# Shaping a nanobody to a transposase loop

A glutamate sits between two cysteines in a loop of this target, an IS204/IS1001/IS1096/IS1165 family transposase from Micrococcales. The sequence used here may be just one domain of the protein.

Target: MPDATRCAAARPRSAVYCDRCDLLVGLDGLRVAGVERRGDGVLVIDAESPPGPVGCPECGVVAESAGRKVLVLTDAPMGGTPVRVRWRKRRWRCRQDGCGVRSFTEQNPAVAAANKALTARAVAWAVAQMRRETWIVSD

Starting nanobody: QVQLVESGGGLVQAGGSLRLSCAASGFTVYTYAIAWYRQAPGKEREWVAAIRRYSDDTKYADSVKGRFTISRDNAKNTVYLQMNSLKPEDTAVYYCYVFYGLPYWGQGTQVTVSA

Folding the sequences together gives this model.
Amino acid sequence: MPDATRCAAARPRSAVYCDRCDLLVGLDGLRVAGVERRGDGVLVIDAESPPGPVGCPECGVVAESAGRKVLVLTDAPMGGTPVRVRWRKRRWRCRQDGCGVRSFTEQNPAVAAANKALTARAVAWAVAQMRRETWIVSD
Amino acid sequence: QVQLVESGGGLVQAGGSLRLSCAASGFTVYTYAIAWYRQAPGKEREWVAAIRRYSDDTKYADSVKGRFTISRDNAKNTVYLQMNSLKPEDTAVYYCYVFYGLPYWGQGTQVTVSA
Repeated sequence: MPDATRCAAARPRSAVYCDRCDLLVGLDGLRVAGVERRGDGVLVIDAESPPGPVGCPECGVVAESAGRKVLVLTDAPMGGTPVRVRWRKRRWRCRQDGCGVRSFTEQNPAVAAANKALTARAVAWAVAQMRRETWIVSD
Repeated sequence: QVQLVESGGGLVQAGGSLRLSCAASGFTVYTYAIAWYRQAPGKEREWVAAIRRYSDDTKYADSVKGRFTISRDNAKNTVYLQMNSLKPEDTAVYYCYVFYGLPYWGQGTQVTVSA
């Protein structure tokens, strides 16, 4: 019988999303596309924003998709289990003449600050734990 | 929190006019580019018009150029789409849009143009 605590759609990079995984994981603005447990016990969550049109942040004209790039983040533990998030960040190009933006990348500060290897909630969790900082700073 | 609320849709005869409003909260409309998109049944959501951040510079899809005007009222934190010379092909749900690290959409407002 299927395990009621596991998402049946836990395939990496799949277009199939799971509403229950989204609720349990709680990454604002992202959908869970897969969940796996590594042989070392780490829980790995694949997350992404769904496809759809996006406008340039400068001029507002619809931008051209430039694919996705994976950012790997350390997240707060879930029930003591170490968690990694593989975020398939969307990328775009603006093709408008005279626009100051040529390309731009998805940002979501509620998930993670730009150029950080930790989710925002992992940072908050680590501040609360403060005696074991070395695992937080490893990136 | 970022929120966009559209209003002003309705039923109008071909050749008529409507003005859509997009009331924004959680950000200042002047500091972000704002756009209108639309989606007819069975079709993909398509870009209609945009107004550039920090500017009154506007751009329009070819299908609406000369008939639609996007504008902004900074005091009301609201963006408008004035739609003139409406055609049955303009029938769609119209969405207000902002890129605030991620796409944010309003709930949409239905525009129906009868022949």

Every structure and outcome below comes from computation, with no affinity ever measured. Residues are numbered sequentially along each chain, without an antibody numbering scheme. Each step mutates the working design, the best so far, and is compared with it.

## The flank of CDR3

What happens with asparagine in place of Gly101 and tyrosine in place of Leu102? In the nanobody's CDR3 loop, the glycine grazes the target's Gln107 and the leucine rests on its Asn108. Predicted binding is improved, and both mutations enter the working design. Both new side chains reach the target's Pro109, and tyrosine keeps Asn108. Covering the proline may help, though this step cannot divide the credit.

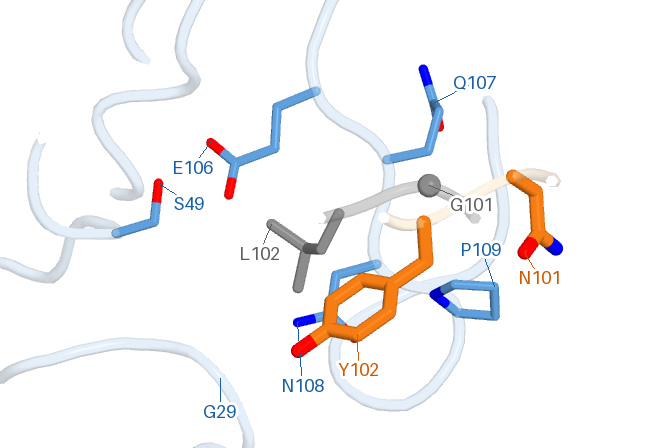
Asparagine replaces Gly101 and tyrosine replaces Leu102 near target Gln107, Asn108 and Pro109, with old side chains gray, new ones orange and target residues blue. The close-ups each come from a single predicted structure, whose polar contacts are dashed; the text goes by what most predictions agree on, which may be fewer bonds.

## CDR1 and the center of CDR3

Does it matter if CDR1 carries aspartate in place of Thr31, which has no steady contact with the target? Predicted binding is essentially unchanged, so threonine stays. Aspartate finds no partner either, suggesting that this position lies outside the interface.

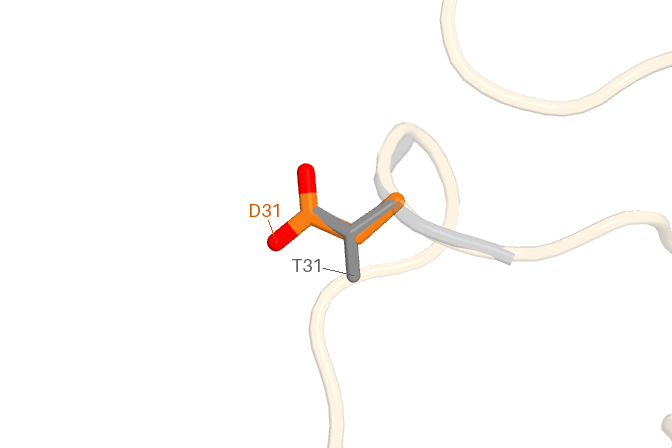
Aspartate replaces Thr31, with no target residue close enough to draw.

How about tryptophan in place of Phe99, the CDR3 residue lying against the target's Val54, Pro57 and Phe104? This improves predicted binding and is carried forward. Tryptophan keeps those partners and also meets the target's Trp92. Its larger ring probably covers this hydrophobic patch more completely.

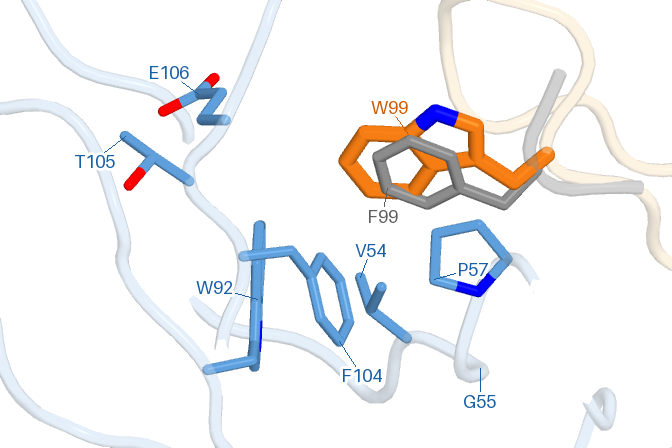
Tryptophan replaces Phe99 among target Val54, Pro57, Trp92 and Phe104.

What if the nanobody returns to glycine in place of Asn101, which rests on the target's Pro109? Predicted binding is reduced, so asparagine remains. Glycine loses the proline and only brushes Gln107. Since Tyr102 stays put, asparagine appears to contribute in its own right.

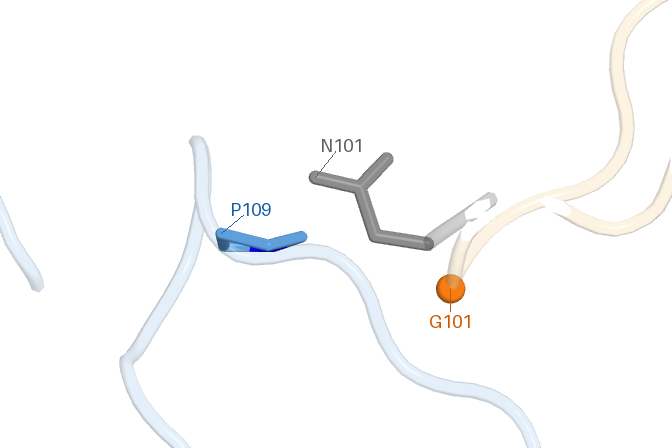
Glycine replaces Asn101 beside target Pro109.

## CDR2 and CDR3

What comes of methionine in place of Arg52? This CDR2 arginine touches the target's Glu58 and Cys59, forming a salt bridge with the glutamate and a hydrogen bond to the backbone of target Gly98. Predicted binding holds about level, and arginine is retained. Methionine keeps only Cys59, while the nanobody's Tyr37 gains hydrogen bonds to the target backbone at Gly60 and Val62. Either these compensate or the salt bridge adds little.

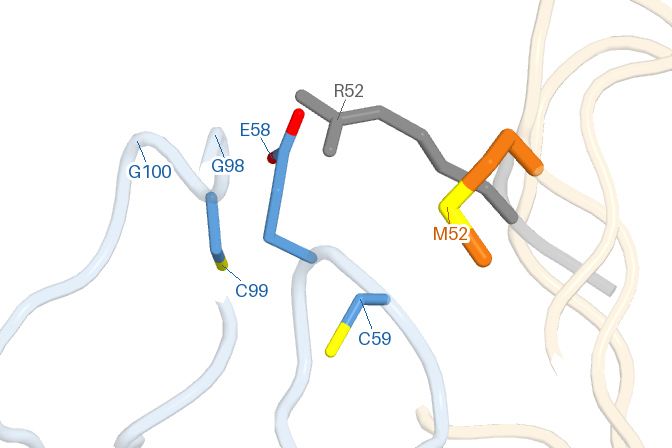
Methionine replaces Arg52 near target Glu58, Cys59 and Gly98.

How does the design fare with lysine in place of Trp99, which spans the target's Val54, Pro57, Trp92 and Phe104? Predicted binding is reduced, and tryptophan stays. Lysine reaches Val54 and Phe104 but loses the others. A narrow, charged chain is probably a poor cover for a broad, oily surface.

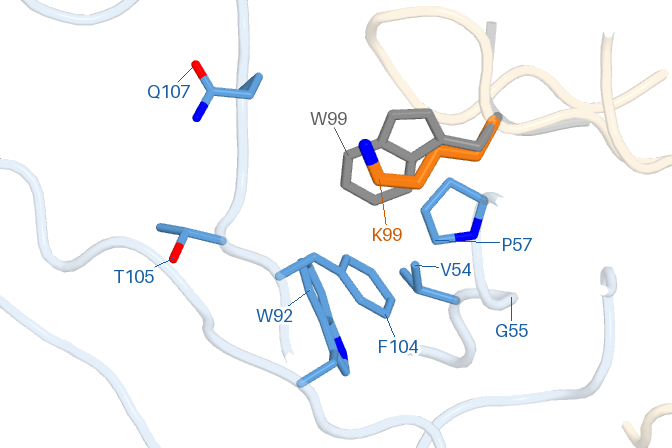
Lysine replaces Trp99 among target Val54, Pro57, Trp92 and Phe104.

And histidine in place of Asn101, the nanobody residue beside the target's Pro109? There is little change in predicted binding, so asparagine is kept. Histidine makes glancing contact with Gln107 and Pro109. Both side chains are polar and largely uncharged, which may suit this edge of the site.

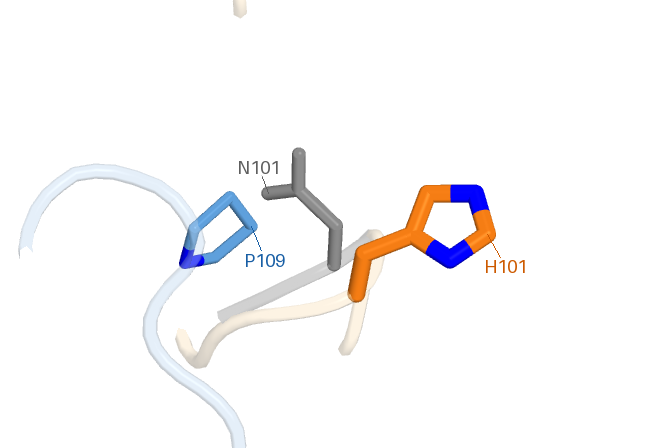
Histidine replaces Asn101 beside target Pro109.

What follows from asparagine in place of both Arg52 and Tyr97? The arginine engages the target's Glu58, Cys59 and Gly98. The CDR3 tyrosine lies on target Val54 and Gly55 and hydrogen-bonds to the glycine's backbone. Predicted binding is greatly reduced, and neither mutation is kept. Asn52 retains only Cys59, and Asn97 scarcely reaches Gly55. Because methionine is tolerated at 52, suspicion falls on losing the tyrosine, but the pair is not separated.

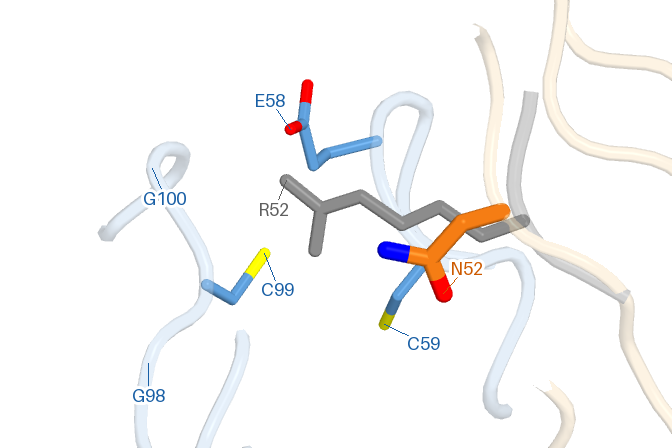
Asparagine replaces Arg52 near target Glu58, Cys59 and Gly98.

## CDR1 at the cysteine loop

What does tryptophan do in place of Ala33, a CDR1 residue that sits against the target's Cys59? It sharply reduces predicted binding and is dropped. The modelled complex is too uncertain to read contacts from, but a large ring likely cannot fit where a methyl group meets the loop.

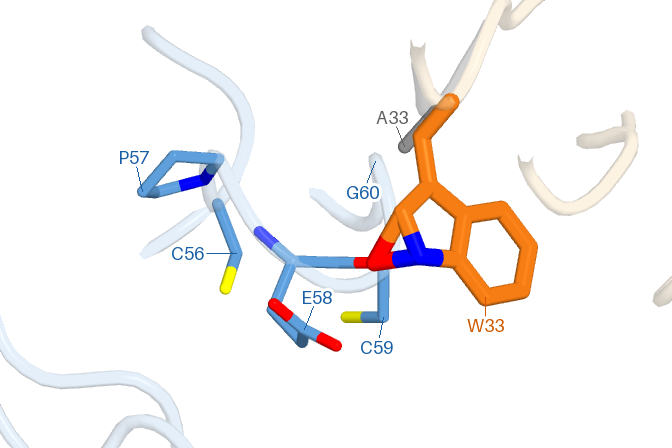
Tryptophan replaces Ala33 at the target loop from Cys56 to Gly60.

What about serine in place of Ala33, at that same contact with the target's Cys59? Predicted binding is much the same, and alanine stays. Serine keeps Cys59 and hydrogen-bonds to the backbone of target Glu58. However, the nanobody's Arg53 loses its own backbone bond to Glu58, so gain and loss may cancel.

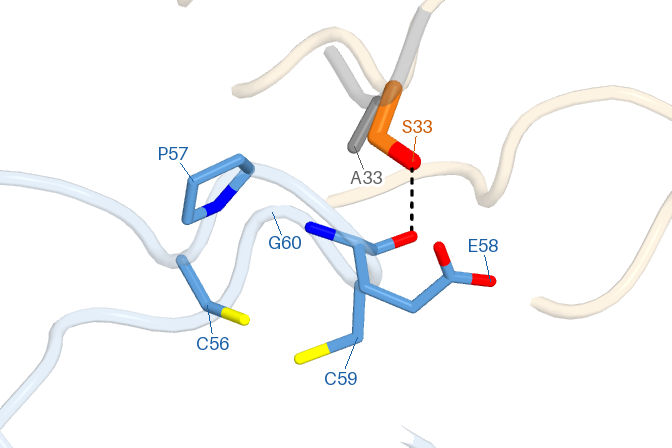
Serine replaces Ala33 near target Glu58 and Cys59.

And with threonine in place of Ala33, again facing the target's Cys59? Predicted binding is improved, and threonine joins the working design. It bonds to the Glu58 backbone as serine does, but presses against both Glu58 and Cys59, plausibly thanks to its extra methyl group. The nanobody also settles differently: its Ala35 meets target Gly60, and its Tyr37 trades a backbone bond with Gly55 for bonds with Gly60 and Val62.

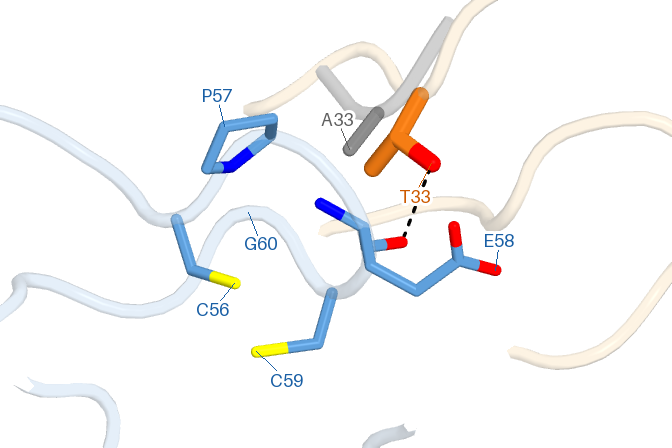
Threonine replaces Ala33 near target Glu58 and Cys59.

## Across the binding face

What results from serine in place of Thr33 together with aspartate in place of Asn101? The threonine holds the target's Glu58 and Cys59, while the asparagine now only skims its Gln107, Asn108 and Pro109. Predicted binding is reduced, so both are set aside. Serine keeps the hydrogen bond but no longer presses on Glu58, and the nanobody's Tyr37 reverts to its earlier arrangement. Aspartate lightly touches Gln107 and Pro109. The missing methyl could explain the loss, leaving the role of the charge unclear.

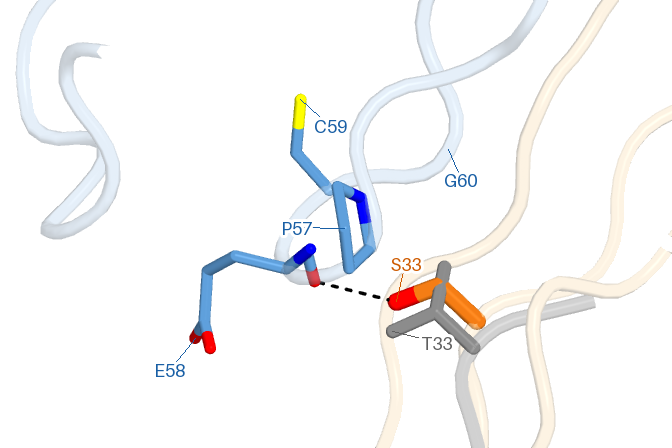
Serine replaces Thr33 near target Glu58 and Cys59.

Consider leucine in place of Tyr97 and methionine in place of Trp99: how does CDR3 respond? The tyrosine bonds to the target's Gly55, and the tryptophan covers its Val54, Pro57, Trp92, Phe104 and Gln107. Predicted binding is reduced by a wide margin, and both aromatics stay. Leucine cannot make the hydrogen bond and merely grazes Val54 and Gly55, while methionine keeps only Val54 and Pro57. Hydrophobicity alone seems insufficient, though either mutation could dominate.

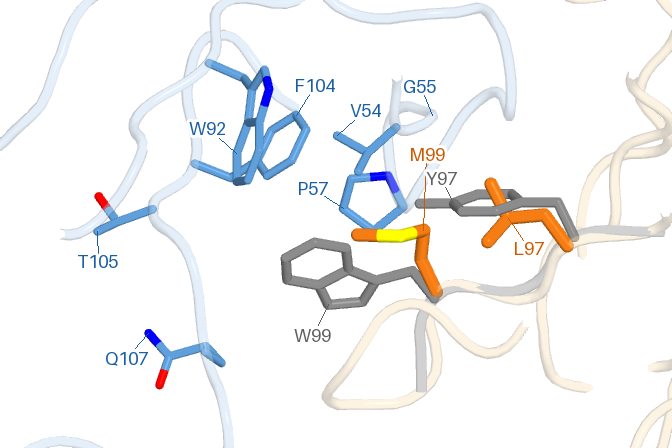
Leucine replaces Tyr97 and methionine replaces Trp99 near target Val54, Gly55, Pro57, Trp92 and Phe104.

What is the effect of isoleucine in place of Thr33 with asparagine in place of Arg52? Both current residues grip the target's Glu58, threonine at its backbone and arginine by a salt bridge, and threonine also touches Cys59. The pair reduces predicted binding and is discarded. Isoleucine contacts Glu58 and Cys59 without a hydrogen bond, and asparagine has no steady partner. Losing both polar links together may be the cost.

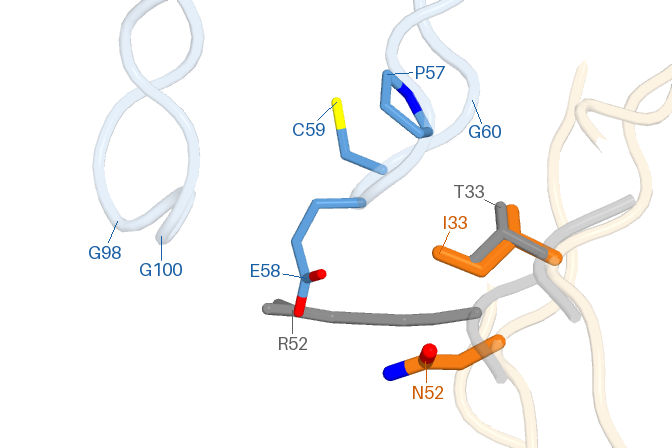
Isoleucine replaces Thr33 and asparagine replaces Arg52 near target Glu58 and Cys59.

What about glycine in place of Tyr97 and aspartate in place of Tyr102? These nanobody tyrosines meet the target's Gly55 and Asn108, respectively. Predicted binding is severely reduced, and both tyrosines remain. No reliable arrangement emerges, so the cause is uncertain. Removing both rings plausibly strips CDR3 of much of its contact surface.

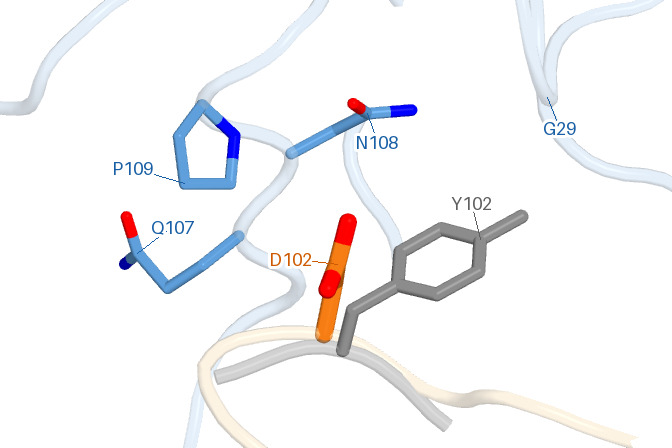
Aspartate replaces Tyr102 near target Gln107, Asn108 and Pro109.

How does glutamine behave in place of Ala35, the CDR1 residue resting on the target's Gly60? Predicted binding is far weaker, so alanine stays. The nanobody cannot be placed with confidence. Glycine lets a partner approach the backbone closely, probably leaving no room for a long side chain.

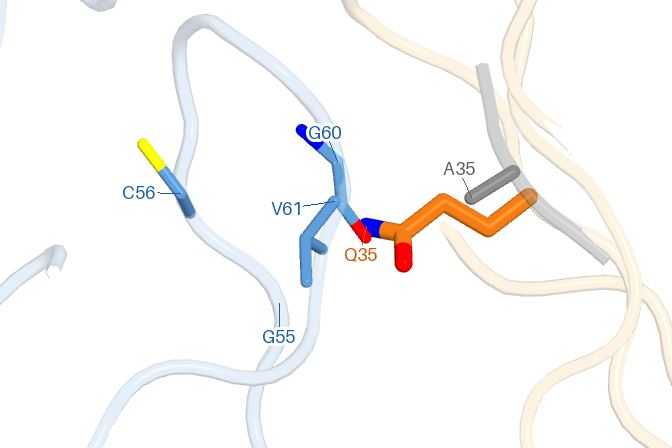
Glutamine replaces Ala35 near target Gly55, Cys56, Gly60 and Val61.

What changes with leucine in place of Asn101, which lightly touches the target's Gln107, Asn108 and Pro109? Predicted binding is reduced, and asparagine is retained. Leucine sits against Pro109 and the nanobody gains contacts elsewhere, so the contacts do not explain the loss. A polar group may simply suit this edge better.

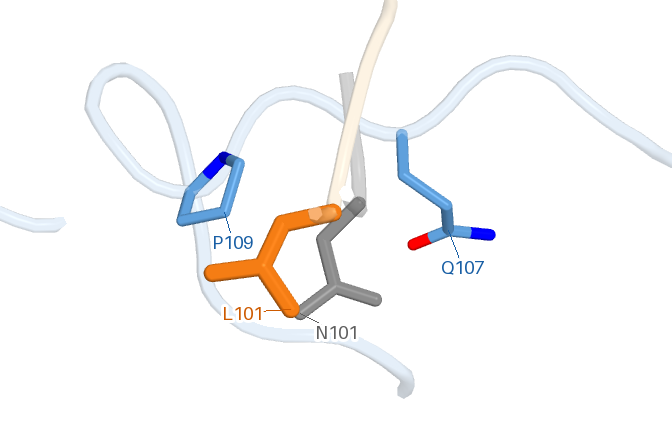
Leucine replaces Asn101 near target Gln107 and Pro109.

## What this target wants

The best design overall carries Thr33, Trp99, Asn101 and Tyr102. Its predicted binding is greatly improved over the start, and its interface is modelled with confidence.

Final nanobody: QVQLVESGGGLVQAGGSLRLSCAASGFTVYTYTIAWYRQAPGKEREWVAAIRRYSDDTKYADSVKGRFTISRDNAKNTVYLQMNSLKPEDTAVYYCYVWYNYPYWGQGTQVTVSA

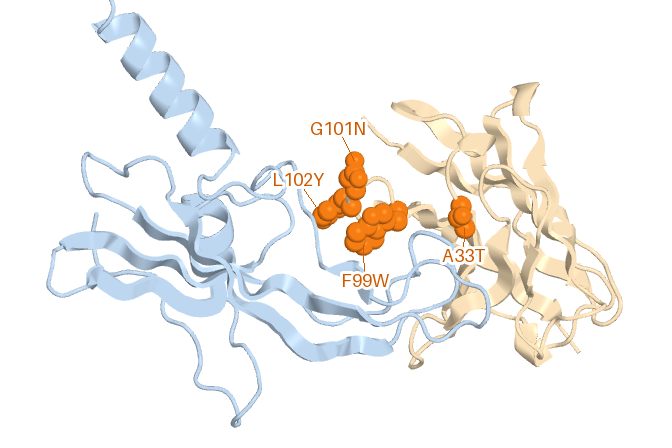
The final complex shows the target in pale blue, the nanobody in pale orange and side chains that differ from the start as orange spheres.

The predictions favor a close fit to the target's cysteine loop. Nanobody position 33 does best with threonine, which combines a backbone hydrogen bond with snug packing, and position 35 with a small alanine. Framework residues Tyr37 and Trp47 support the fit around target Gly60 to Val62. The nanobody's Arg52 and Arg53 pair with Glu58, although methionine is tolerated at 52.

In CDR3, the predictions favor tryptophan at 99 over the hydrophobic patch and a neutral polar side chain at 101. Tyr97 against target Gly55 and Tyr102 against Asn108 look worth keeping, though neither is mutated alone. They disfavor bulk at 33 or 35, lysine at 99, glycine or leucine at 101, and combinations that remove the aromatic rings of CDR3.